# Nanobody designs against a Belnapia response regulator receiver domain

The surface covered by the nanobody ran from a polar loop near the target's N-terminus, across exposed strands, to the flanking helices. The target was a response regulator receiver domain-containing protein from Belnapia. All structures were models, and effects on binding were predicted from them rather than measured.

Target sequence: MVDHEWTRDSAQPRQLRVLVAEDEALIGMAVAYELEQRGHVVTMAGDGQKALELVAQFGAFDALVTDMQMPRLRGDELARQMRARFPDMPIVVMSANHVPEATMALEALGGPITILTKPTPFGHLADELERLERERLR

Starting nanobody: QVQLAESGGGLVQPGGSLRLSCSASGGVSSIREFGWYRQAPGKQRELVASILLLGGGRTNYADSVKGRFTISRDNVEKRVYLEMNNLKPEDTAVYYCNAMTIFDPYWGQGTQVTVSS

Residues were numbered sequentially along each chain, without an antibody scheme. Initially, CDR1 formed salt bridges from Arg32 to target Glu36 and from Glu33 to target Arg17. CDR2 lay against target Gln15, while CDR3 and framework residues Tyr37 and Trp107 covered a patch including target Met44 and Phe58. Every replacement below was made in the nanobody, on the running best, which began as the starting design.

Design 1. Met100His + Pro105Met gave a far poorer predicted binder. In CDR3, Met100 had rested on target Thr43 and Phe58, and Pro105 on the same Phe58. No reliable pose emerged. A polar imidazole may have suited this patch badly, or the bulkier residue at 105 may have crowded it.

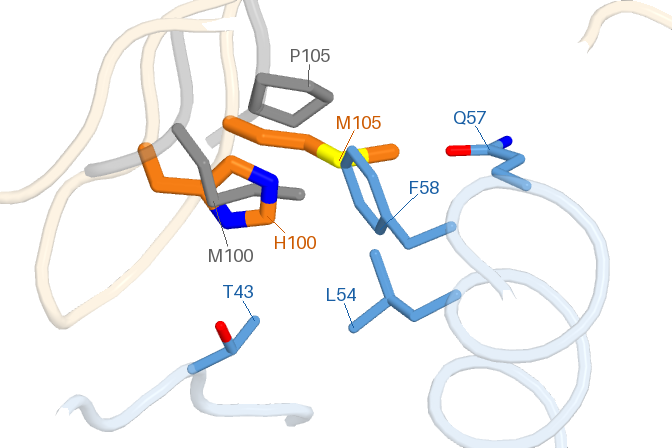
Met100His + Pro105Met near target Thr43 and Phe58, with old side chains in gray, new ones in orange and target residues in blue. Dashes in these pictures mark polar contacts in a single prediction; the discussion ignores those that don't recur across predictions.

Design 2. Glu33Lys + Phe103Thr was expected to reduce affinity sharply. Glu33 had paired with target Arg17, and Phe103 had lain against target Met29 and Met44. The complex could not be modelled with confidence. Charge reversal beside an arginine and loss of a ring against the methionines were both plausible causes.

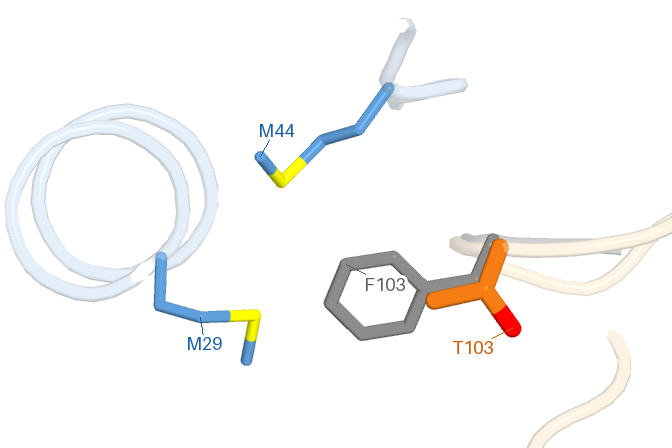
Phe103Thr beside target Met29 and Met44, overlaid on the earlier pose.

Design 3. With Arg32Trp + Arg58Leu, the nanobody became a much poorer predicted binder. Arg32 had paired with target Glu36, while Arg58 in CDR2 had formed a salt bridge with target Asp62 and hydrogen bonds with Gln15. Neutral side chains could not keep those salt bridges, which may explain why no dependable pose was found.

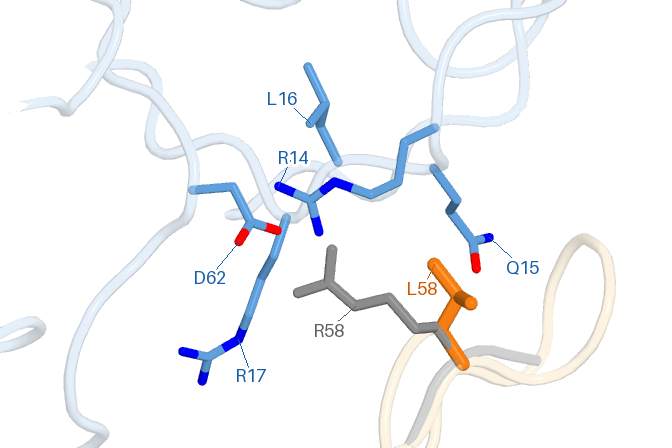
Arg58Leu near target Arg14, Gln15 and Asp62, overlaid on the earlier pose.

Design 4. Ile102Val + Pro105Ile was expected to reduce affinity greatly. Ile102 had packed against target Met44 and shared a backbone-to-backbone hydrogen bond with it, and Pro105 had touched target Phe58. Both replacements stayed nonpolar, yet the nanobody's placement became uncertain. The old contacts offered no clear explanation.

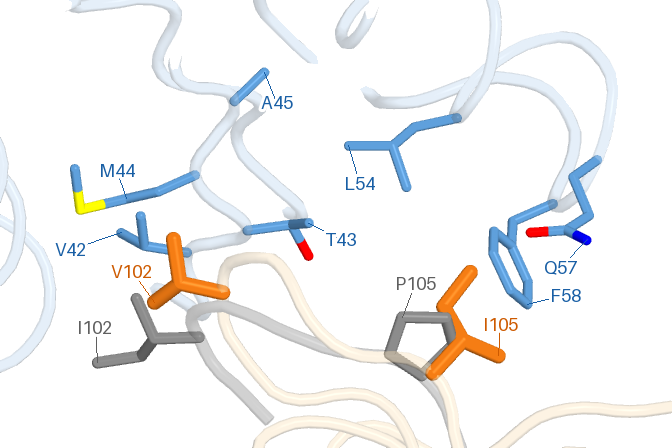
Ile102Val + Pro105Ile near target Met44 and Phe58, overlaid on the earlier pose.

Design 5. Glu33Leu + Leu54Tyr produced a far poorer predicted binder. Leucine could not maintain the salt bridge to target Arg17. In CDR2, Leu54 had fitted against target Glu36 and Val41, with its backbone bonded to Gln15, and tyrosine may have been too large there. No trustworthy pose was obtained, so the starting design remained the running best.

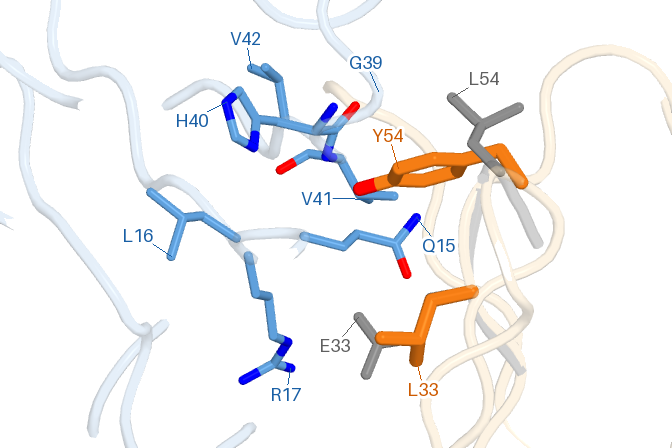
Glu33Leu + Leu54Tyr near target Gln15, Arg17 and Val41, overlaid on the earlier pose.

Design 6. Ile102Val + Pro105Ser was expected to enhance affinity. Val102 kept the backbone bond and packing with target Met44, and Ser105 still met target Phe58, so the contacts did not explain the gain. Design 4 differed only in having isoleucine at 105, which suggested that this position preferred a small or polar side chain. Both replacements entered the running best.

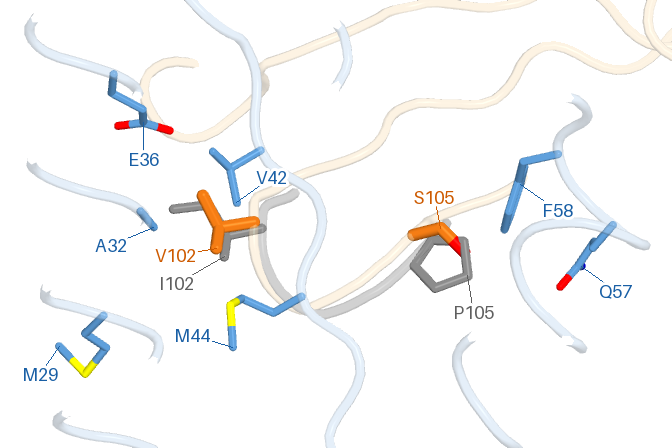
Ile102Val + Pro105Ser with target Met44 and Phe58.

Design 7. Leu54Ser + Met100Thr made a much poorer predicted binder. The nanobody adopted a different pose, in which Ser54 had no persistent target contact and Thr100 only grazed target Phe58. Shortening both side chains probably removed nonpolar packing that had helped position CDR2 and CDR3.

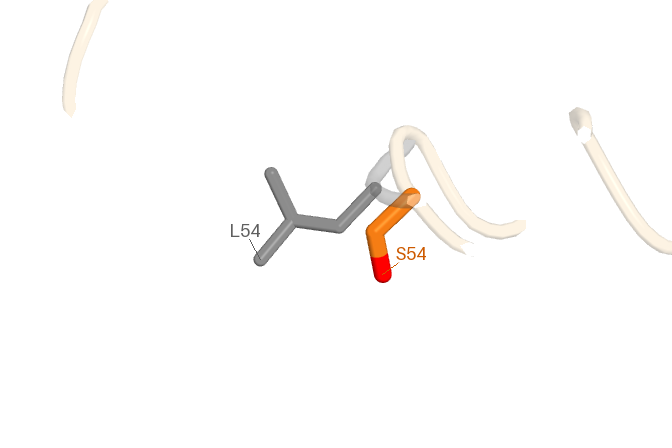
Leu54Ser, with the old binder overlaid on the new pose and no target residue near enough to draw.

Design 8. For Val102Asp + Phe103Pro, a large reduction in affinity was expected. These CDR3 neighbours had covered target Met44, with Phe103 also reaching Met29, and the variant had no convincing pose. Aspartate brought charge to a largely nonpolar site, while proline removed the ring and may have distorted the adjacent backbone bond.

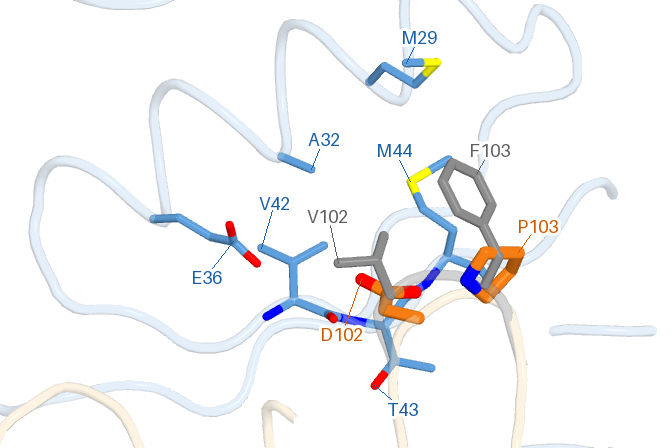
Val102Asp + Phe103Pro near target Met29 and Met44, overlaid on the earlier pose.

Design 9. Leu52Phe + Leu54Thr gave a better predicted binder. In CDR2, Phe52 retained leucine's contacts with target Gln15, Arg17 and Val41 and also reached Leu16. Thr54 kept the backbone bond to Gln15 but gave up packing against Glu36 and Val41. The broader ring may have outweighed that loss, though neither replacement was tested alone. This became the running best.

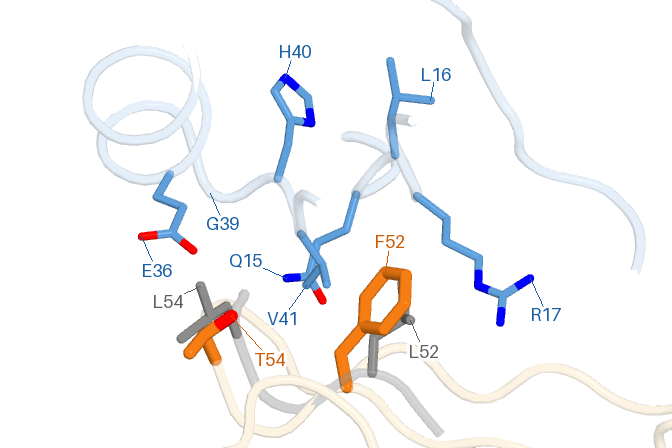
Leu52Phe + Leu54Thr with target Gln15, Leu16, Arg17 and Val41.

Design 10. Met100Tyr + Val102Trp was expected to reduce affinity severely. Met100 had lain against target Thr43 and Phe58, and Val102 against Met44. The model could not place the variant reliably, perhaps because the large, rigid rings kept CDR3 from approaching the target strand.

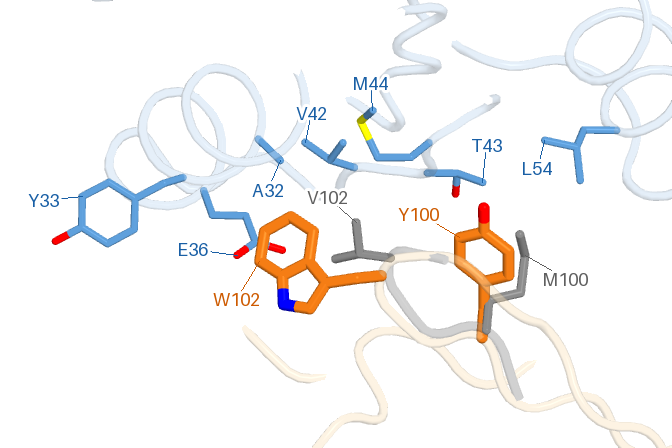
Met100Tyr + Val102Trp near target Thr43 and Met44, overlaid on the earlier pose.

Design 11. Thr54Met + Val102Phe yielded a poorer predicted binder. Both positions kept their backbone bonds. Met54 added packing against target Glu36, and Phe102 extended beyond Met44 to target Ala32, Glu36 and Val42. The extra contact did not account for the decline, although crowding nonpolar groups around the charged Glu36 may have carried a cost.

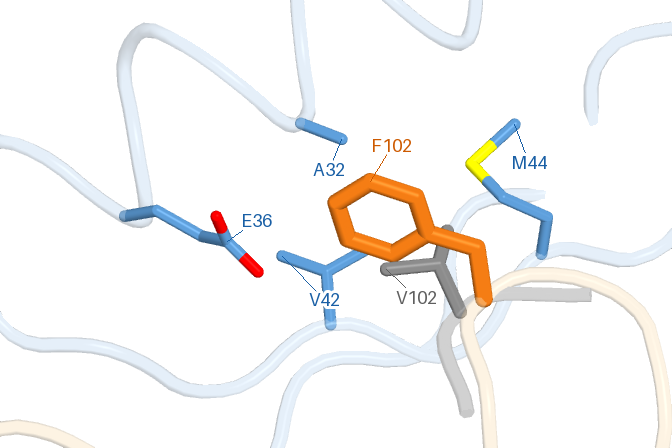
Val102Phe with target Ala32, Glu36, Val42 and Met44.

Design 12. With Phe34Met + Gly56Ser, affinity was expected to be enhanced. Gly56 in CDR2 had only brushed target Gln15, whereas Ser56 hydrogen-bonded to it through both backbone and side chain. Position 34 in CDR1 had no lasting target contact before or after. The serine offered the more direct explanation, but an indirect effect of Met34 remained possible. Both were carried into the running best.

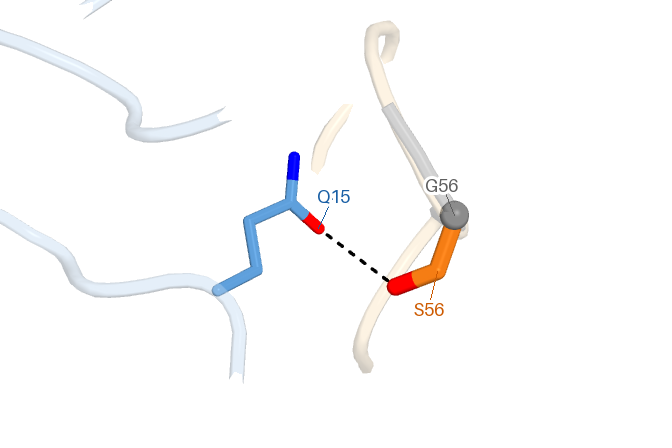
Gly56Ser beside target Gln15.

Design 13. Phe52Leu + Thr54Ile resulted in a poorer predicted binder. Leu52 no longer reached target Leu16, while Ile54 kept the backbone bond to Gln15 and gained packing against Val41. The unchanged Ser56 also lost its side-chain bond to Gln15, suggesting a small shift in CDR2.

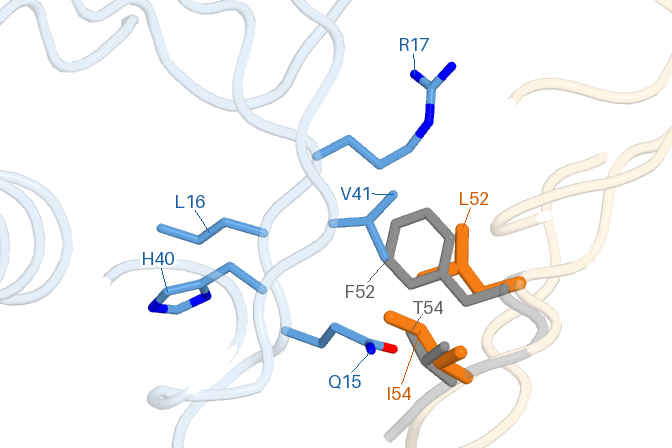
Phe52Leu + Thr54Ile with target Gln15, Leu16, Arg17 and Val41.

Design 14. Gly55Asp + Phe103Leu was expected to reduce affinity steeply. Gly55 in CDR2 had been only marginally in contact with target Gln15, and Phe103 had covered target Met29 and Met44. No credible pose was found. Leucine may have been an inadequate substitute for the ring, or the loop may have needed glycine's flexibility.

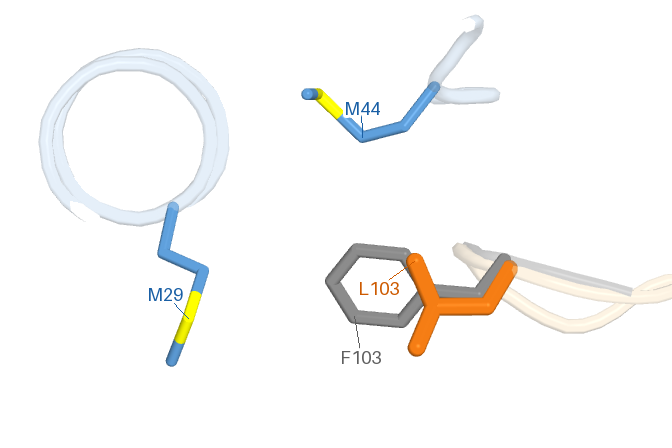
Phe103Leu beside target Met29 and Met44, overlaid on the earlier pose.

Design 15. Thr54Ile + Ser56Asn left predicted affinity about unchanged, and the running best was retained. Both backbones still bonded to target Gln15. Ile54 added packing against Glu36 and Val41, possibly offsetting the side-chain bond that Asn56 did not make. Since design 13 also carried Ile54, this hinted that its decline had come from losing Phe52.

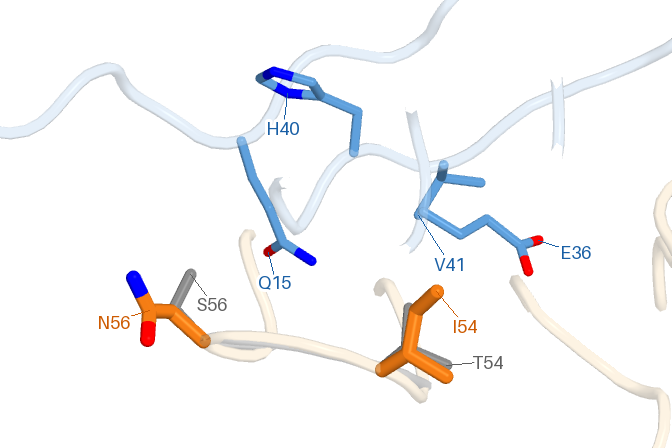
Thr54Ile + Ser56Asn with target Gln15, Glu36 and Val41.

The best overall was design 12, carrying Phe34Met + Leu52Phe + Leu54Thr + Gly56Ser + Ile102Val + Pro105Ser. It was a far better predicted binder than the start, and its interface was modelled with confidence.

Final nanobody: QVQLAESGGGLVQPGGSLRLSCSASGGVSSIREMGWYRQAPGKQRELVASIFLTGSGRTNYADSVKGRFTISRDNVEKRVYLEMNNLKPEDTAVYYCNAMTVFDSYWGQGTQVTVSS

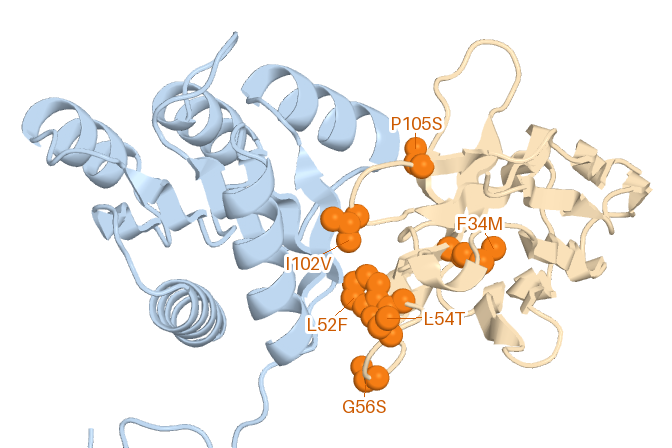
The whole final complex, with the target in pale blue, the nanobody in pale orange and side chains differing from the start as orange spheres.

On this target, the predictions favored complementary charges: nanobody Arg32, Glu33 and Arg58 opposite target Glu36, Arg17 and Asp62, respectively. In CDR2, they favored an aromatic ring at 52 across target Gln15 to Arg17 and Val41, with threonine or isoleucine at 54 and serine at 56 bonding to Gln15. In CDR3, they favored flexible Met100 over target Thr43 and Phe58, compact Val102 bonded to the Met44 backbone, and aromatic Phe103 against Met29 and Met44. Small Ser105 joined nanobody Tyr37, Asn98 and Trp107 around target Phe58.

The predictions disfavored designs that removed salt bridges, replaced Met100 or Phe103, or put large rings or charge at 102 or bulky nonpolar side chains at 105. Because replacements came in pairs, most of these single-position preferences remained inferences.